The starting design is a 118-residue nanobody set against a HicB family antitoxin, from a type II toxin-antitoxin system of Acidobacteriota.

Target sequence: MKFEGRVWKERGTRHWLVEVPILDVMTQGSTKADAFRMIADAIEELVGRKGFKVSVYPRGDGSFTVGSDRESEWIALMLRRQREAHHLTLAEVARRLGQKSPNAYARYEQGRSRPTVAKLEELLKAIDPGLEPVLKIA

Starting binder: QVQLVESGGGLVQAGGSLRLSCVVSGSISSDNNMGWYRQAPGKQRELVAAIFSDGETYYVDSVKGRFTISKDNAKKTVYLQMNSLKPEDTADYFCNLFSKGRYGIRVWGQGTQVTVSS

Predicted complex (target, then binder):
């Protein structure tokens, strides 16, 4: 599973902006190549686990994708960033899922449980009820 | 812990002006950048303006010449001056802090609603 990112430079600045919106992460670099290194490093710091690596796949049109071979941790990061961007606690998400305790949801954000496709949609809609997931094949 | 508090939203007629404020509390590095995002109902959050730690600015094309981002480092406050407002500017506006380089810090405020009536 890969997520889309954008990289660009505004005319008249020295900064290359780079973001991965679904992970709610943005940083900058002094060059385009530096910006790719910085966004990979920023995502790795957000995970904070030894040996977790992020790969950047440029497309040459100001877009790129990012991925990790550690799928459960990758999905866990995305859920955490989406929840935090919506200012939700673990307990609030668990309540929206009809769960008595935050522990069952929290296992997904810890990378301890790997959701099915149907479960992943349910979790994302608990965070953002207006969300309409779409599948894109690159 | 870093916290961001937005204020200054409200109802305004088209062609009017508003000034949004974002007060930063907590301990932050001098290398942090500040931005304003907006989100209309049913749409994705979009970057509207950013001010970098070196004072350089960025604006999305749809607001260029109408919006001005600025900061007051002594007050730990970032402003968005919004002039010539249009109904299309109606959204929740969020202040955002994003870190320079590998630190990956990204902090959001709760947002302030701006409604532009025709």
């Amino acid at each position: 599973m890969k997520f889309e990112g954008r990289v660009w430079k505004e005319r008249g600045t020295r900064h290359w902006l780079v973001e991965v919106p679904i992970l709610d992460v943005m940083t900058q670099g002094s060059t385009k190549a530096d910006a790719f290194r910085m966004i990979a490093d920023a995502i790795e710091e957000l995970v904070g686990r030894k040996g977790f690596k992020v790969s950047v796949y440029p497309r040459g049109d100001g877009s790129f994708t990012v991925g990790s071979d550690r799928e459960s941790e990758w999905i866990a990061l995305m859920l955490r960033r989406q929840r935090e961007a919506h200012h939700l606690t673990l307990a609030e998400v668990a309540r929206r899922l009809g769960q008595k305790s935050p522990n069952a949801y929290a296992r997904y954000e810890q990378g301890r449980s790997r959701p099915t496709v149907a479960k992943l949609e349910e979790l994302l809609k608990a965070i953002d009820p207006g969300l309409e997931p779409v599948l894109k094949i690159a | 812990q870093v916290q961001l508090v937005e204020s200054g939203g409200g109802l305004v007629q088209a062609g009017g002006s508003l000034r949004l404020s974002c007060v930063v509390s907590g301990s932050i590095s001098s290398d942090n950048n500040m931005g304003w995002y907006r989100q209309a109902p049913g749409k994705q959050r979009e970057l509207v303006a950013a001010i970098f730690s070196d004072g350089e600015t960025y604006y999305v094309d749809s607001v260029k010449g109408r919006f001005t981002i600025s900061k007051d480092n002594a007050k730990k406050t970032v402003y968005l001056q919004m002039n010539s407002l249009k109904p299309e500017d109606t959204a929740d506006y969020f202040c955002n802090l994003f870190s320079k380089g590998r630190y990956g810090i990204r902090v959001w405020g709760q947002g302030t609603q701006v409604t532009v009536s025709s």

Residues are numbered sequentially along each chain, not by an antibody scheme. Every structure and binding effect described here is computed, not measured.

The binder's CDR3 lies along the target strand running from D24 to Q28 and reaches D41 on a target helix. CDR1 also touches target Q28, while CDR2 sits against target L17 and the target loop from E10 to H15.

## Mutant 1: position 98

The first mutation is F to W at position 98, in CDR3, where the phenylalanine rests on target M26. It probably makes no difference to predicted binding, so the starting design stays. The tryptophan keeps that contact and adds a hydrogen bond to target Q28, but binder E56 stops packing against target H15, which may offset the gain.

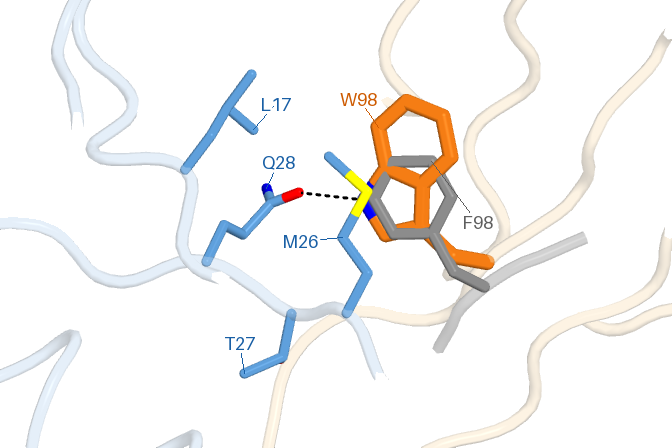
F to W at position 98, with the old side chain gray, the new one orange, and target L17, M26, T27 and Q28 blue. These views use one predicted model apiece and draw its polar contacts as dashes; the text follows the consensus of the predictions, so the two can differ.

## Mutant 2: positions 52, 101 and 106

This mutant combines F to W at position 52, G to S at position 101 and R to S at position 106. In CDR2, F52 lies against target H15, L17 and Q28. In CDR3, the G101 backbone hydrogen-bonds to target T27, and R106 stretches along target D24 to M26, forming a salt bridge with D24.

With these mutations, the predicted interaction is undermined, and none is kept. No reliable pose emerges to show which is responsible.

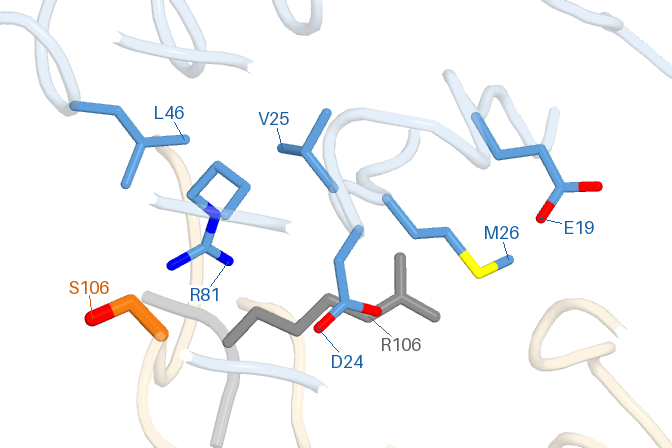
R to S at position 106, near target D24, V25 and M26.

## Mutant 3: position 106

Now R to Q at position 106 comes alone, replacing the arginine that pairs with target D24. The predicted hold on the target is tighter, making this the best design so far.

The glutamine keeps only the contact with target M26, and binder E56 loses a hydrogen bond to target H15. These losses do not explain the gain, though they suggest the salt bridge is dispensable.

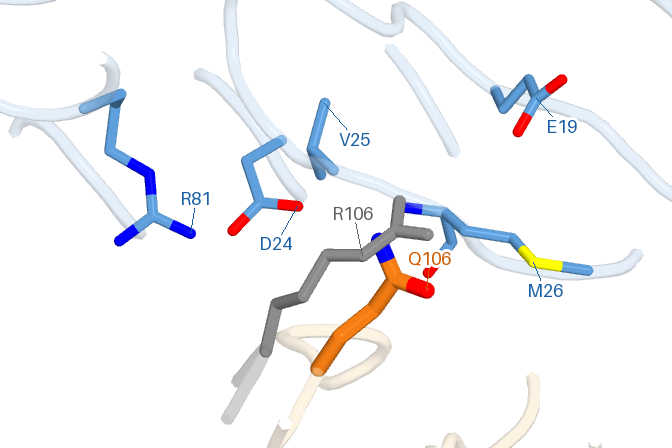
R to Q at position 106, near target D24, V25 and M26.

## Mutant 4: position 54

Consider D to G at position 54, a CDR2 aspartate that forms a salt bridge with target R14 and a hydrogen bond with target H15. The mutation hurts predicted binding and is dropped. The pose is uncertain, but glycine has no side chain to make either bond and may also loosen the loop.

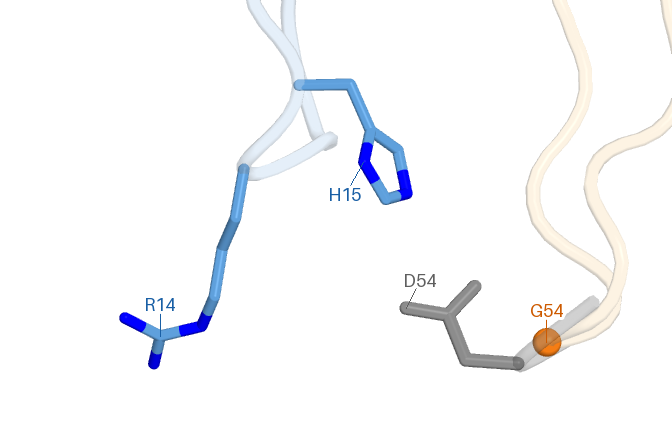
D to G at position 54, with target R14 and H15.

## Mutant 5: position 99

S to I at position 99 changes a CDR3 residue whose backbone hydrogen-bonds to target T27. This mutant is predicted to bind less tightly than the best design so far, so serine stays. The complex cannot be modelled with confidence; perhaps the branched isoleucine disturbs the loop shape that presents this backbone.

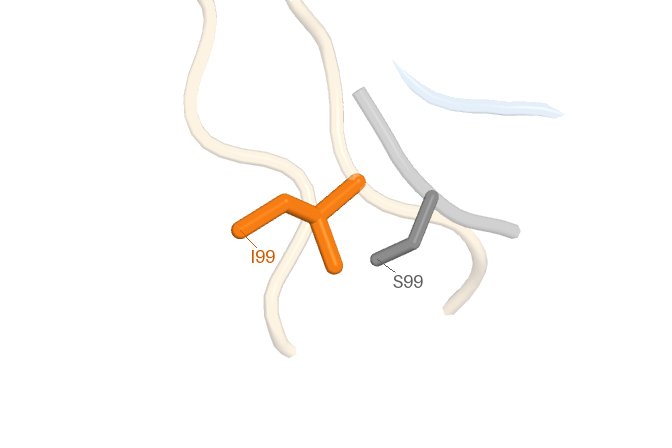
S to I at position 99, with no target residue close enough to draw.

## Mutant 6: positions 52, 59 and 106

Here F to Q at position 52 joins Y to L at position 59 and Q to Y at position 106. Binder F52 covers target H15, L17 and Q28, Y59 in CDR2 only grazes target E10, and Q106 leans on target M26.

The trio renders the modelled binder far less sticky toward the target and is discarded. No dependable pose results. Losing the ring at position 52 is a plausible cause, but it is not isolated.

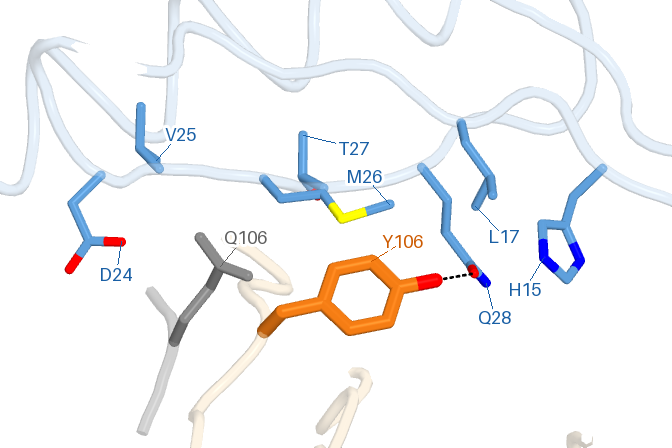
Q to Y at position 106, with target residues including D24, V25 and M26.

## Mutant 7: position 33

N to K at position 33 replaces the CDR1 asparagine that hydrogen-bonds to target Q28. It is expected to impair binding severely, and asparagine remains. The binder's placement is unclear, but a long, charged lysine probably fits poorly where a short, neutral amide meets the target.

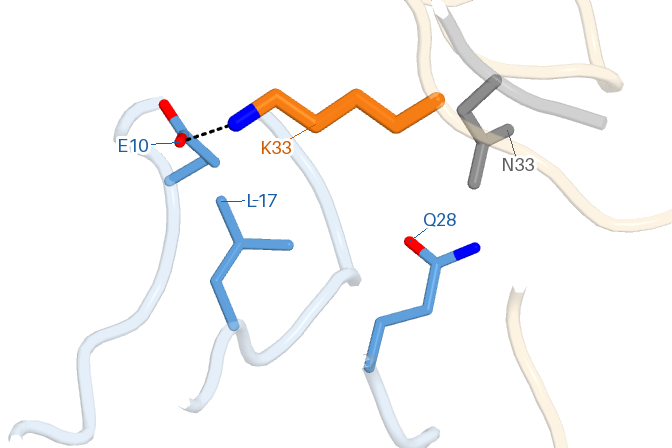
N to K at position 33, with target E10, L17 and Q28.

## Mutant 8: position 102

R to T at position 102 alters the CDR3 residue resting on D41 of the target helix. Due to this mutation, the computed interaction is reinforced, and T102 joins Q106 in the best design so far.

The threonine hydrogen-bonds to target E45. Although this patch is acidic, a compact hydroxyl-bearing residue seems to suit it better than a long cation, perhaps because it gives up less flexibility on binding.

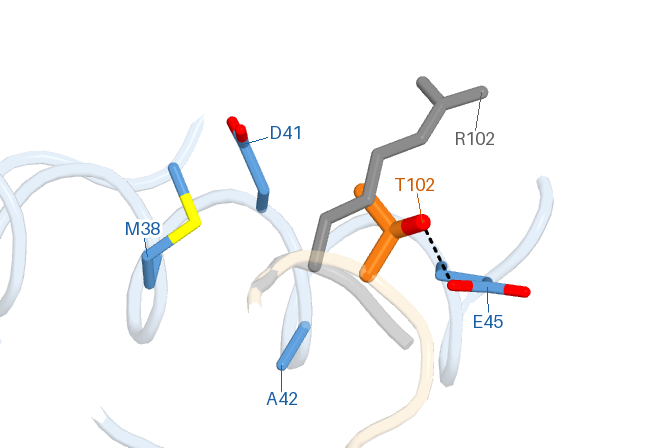
R to T at position 102, with target M38, D41, A42 and E45.

## Mutant 9: positions 56, 98 and 100

The mutations are E to D at position 56, F to W at position 98 and K to S at position 100. In CDR2, E56 lies along target T13 to H15, with hydrogen bonds to that loop and a salt bridge to R14. Binder F98 now touches target L17, M26 and T27, and K100 touches target Q28.

The predicted hold is far tighter, and all three enter the best design so far.

D56 gives up the salt bridge but still bonds to the backbone of target R14. W98 and S100 both hydrogen-bond to target Q28, and the S100 backbone bonds to target T27. Elsewhere, binder L47 shifts from target M26 to W8, binder T57 and K64 gain bonds to the target loop, and binder W108 stops packing on target D24. Since W98 alone was neutral earlier, the gain likely depends on its companions or the changed background.

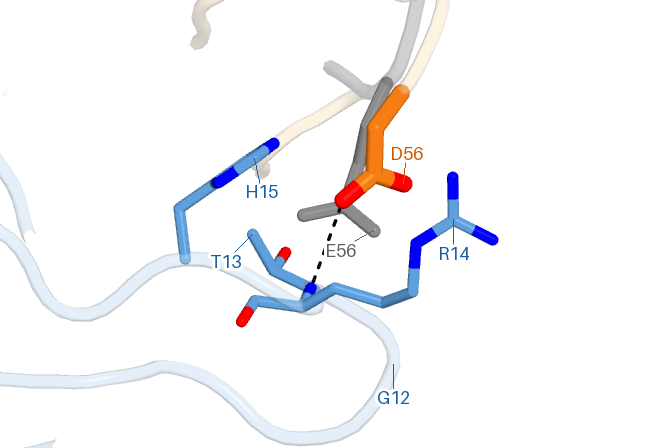
E to D at position 56, with target G12, T13, R14 and H15.

## Mutant 10: position 101

Take G to K at position 101, where the glycine backbone bonds to target T27. It hurts modelled binding and is not kept. The lysine finds no stable partner, and binder S99 and S100 also lose their backbone bonds to T27. This stretch may need a conformation that glycine adopts most easily, which would also fit the earlier mutant carrying serine here.

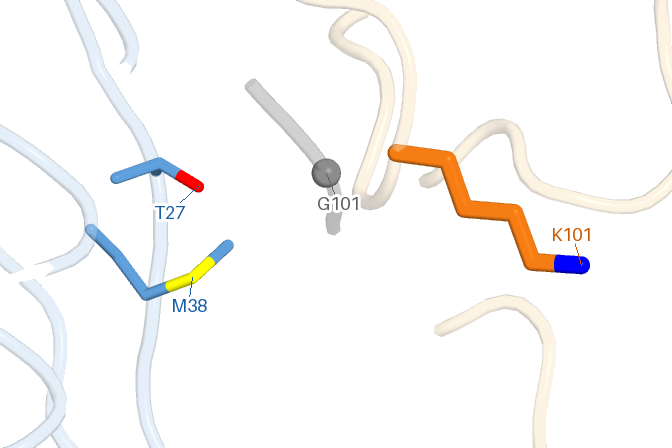
G to K at position 101, with target T27 and M38.

## Mutant 11: positions 52, 98 and 106

This mutant carries F to Y at position 52, W to F at position 98 and Q to M at position 106. Binder F52 nestles among target T13, H15, L17 and Q28. W98 and Q106 both touch target M26, and hydrogen-bond to target Q28 and D24 respectively.

It is predicted to bind far less tightly than the best design so far, which stands. Neither F98 nor M106 can donate a side-chain hydrogen bond, but without a trustworthy pose the cause remains open.

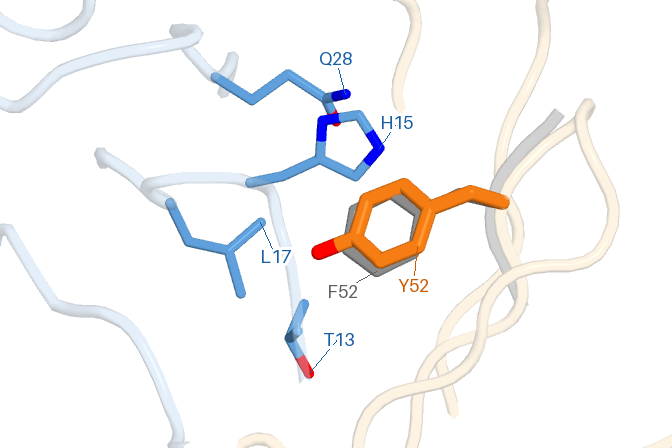
F to Y at position 52, laid onto the earlier design's pose, with target T13, H15, L17 and Q28.

## Mutant 12: positions 33, 52 and 104

N to R at position 33 comes with F to L at position 52 and G to H at position 104. Binder N33 bonds to target Q28, F52 covers the patch around target H15 and L17, and G104 in CDR3 pairs backbone to backbone with target M26.

Together they leave the binder far less sticky in the prediction, and all are dropped. No convincing pose is found. Arginine may share lysine's apparent problem at position 33, though either other mutation could contribute.

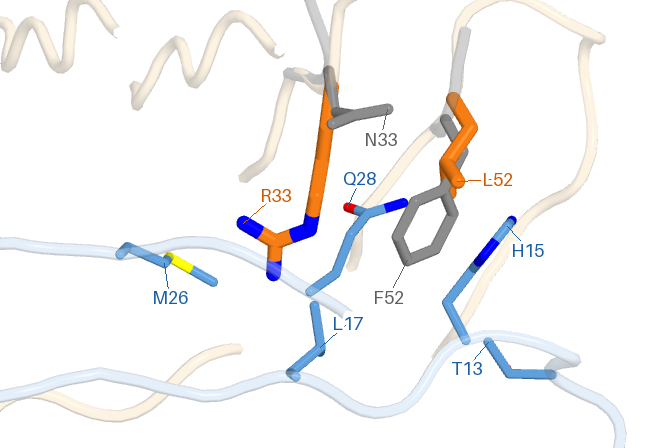
F to L at position 52 and N to R at position 33, laid onto the earlier design's pose, near target H15, L17 and Q28.

## Mutant 13: positions 98, 102 and 106

W to F at position 98, T to R at position 102 and Q to R at position 106 all restore starting residues. The outgoing residues hydrogen-bond to target Q28, E45 and D24 respectively. The combination is expected to impair binding greatly and is set aside.

R106 forms salt bridges with target E19 and D24, yet position 98 loses its bond to Q28, position 102 its bond to E45, and binder S100 its bonds to target T27 and Q28. The new charge pairs apparently cannot replace that network.

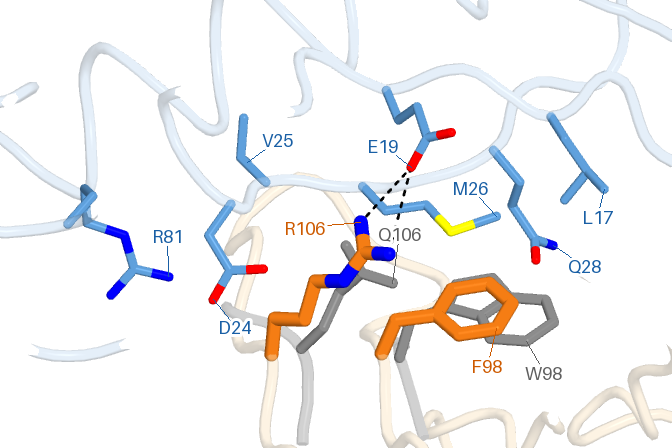
Q to R at position 106 and W to F at position 98, near target E19, D24, M26 and Q28.

## Mutant 14: positions 98, 100 and 105

Here W to F at position 98 accompanies S to F at position 100 and I to A at position 105. Binder W98 and S100 bond to target Q28, while I105 sits against target L46 and R81. With these CDR3 mutations, the computed interaction is badly undermined, and none carries forward.

Both phenylalanines touch the target but lose the hydrogen bonds, A105 reaches only L46, and binder T102 loses its bond to target E45. Polar and packing losses may both matter.

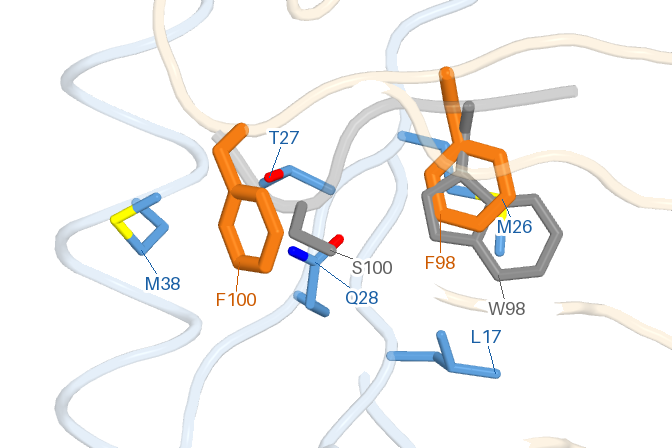
W to F at position 98 and S to F at position 100, near target M26, T27 and Q28.

## Mutant 15: position 102

T to K at position 102 replaces a threonine that fits against target M38, D41 and A42 and bonds to E45. The predicted hold is looser, so threonine stays.

The lysine makes a salt bridge with E45 but leaves M38 and A42, and binder S99 and S100 lose their backbone bonds to target T27. As with arginine, complementary charge seems to count for less here than a compact fit.

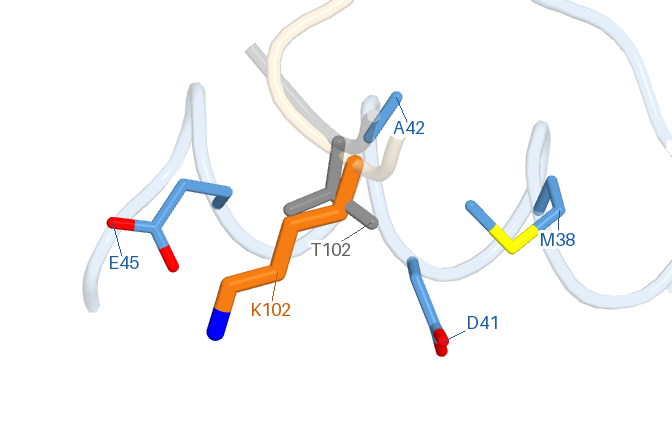
T to K at position 102, with target M38, D41, A42 and E45.

## What the predictions favor

The best design overall carries D56, W98, S100, T102 and Q106. It is predicted to bind far better than the start, with a confidently modelled interface.

Final binder: QVQLVESGGGLVQAGGSLRLSCVVSGSISSDNNMGWYRQAPGKQRELVAAIFSDGDTYYVDSVKGRFTISKDNAKKTVYLQMNSLKPEDTADYFCNLWSSGTYGIQVWGQGTQVTVSS

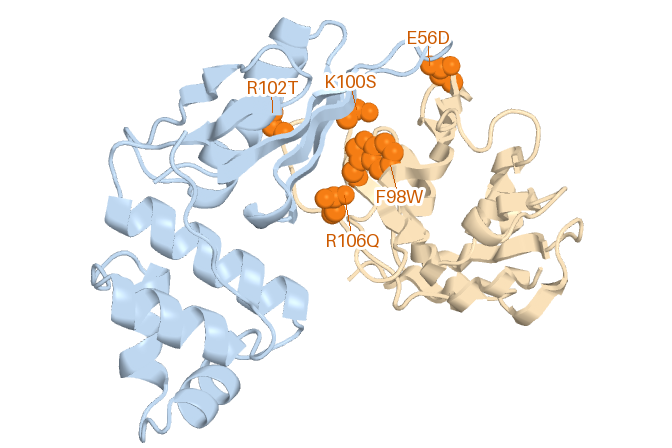
The whole final complex, with the target pale blue, the binder pale orange and side chains that differ from the start as orange spheres.

The predictions favor a CDR3 whose backbone can bond to the target strand, with small residues at positions 99 to 101 meeting target T27 and glycine at 104 meeting target M26. Around target Q28 they favor neutral hydrogen-bonding partners: binder N33, W98 and S100, the last two supported only in combination. Compact threonine at 102 and neutral glutamine at 106 each improve predicted binding as single mutations.

In CDR2, they favor aspartate at 54 facing target R14 and H15. The best design also keeps hydrophobic packing from binder F52 and I105 and a short acid at 56, though none of these is tested alone.

The predictions argue against bulk at positions 99 and 101, long cations at 33 and 102, and adding positive charge merely because the nearby target surface is acidic.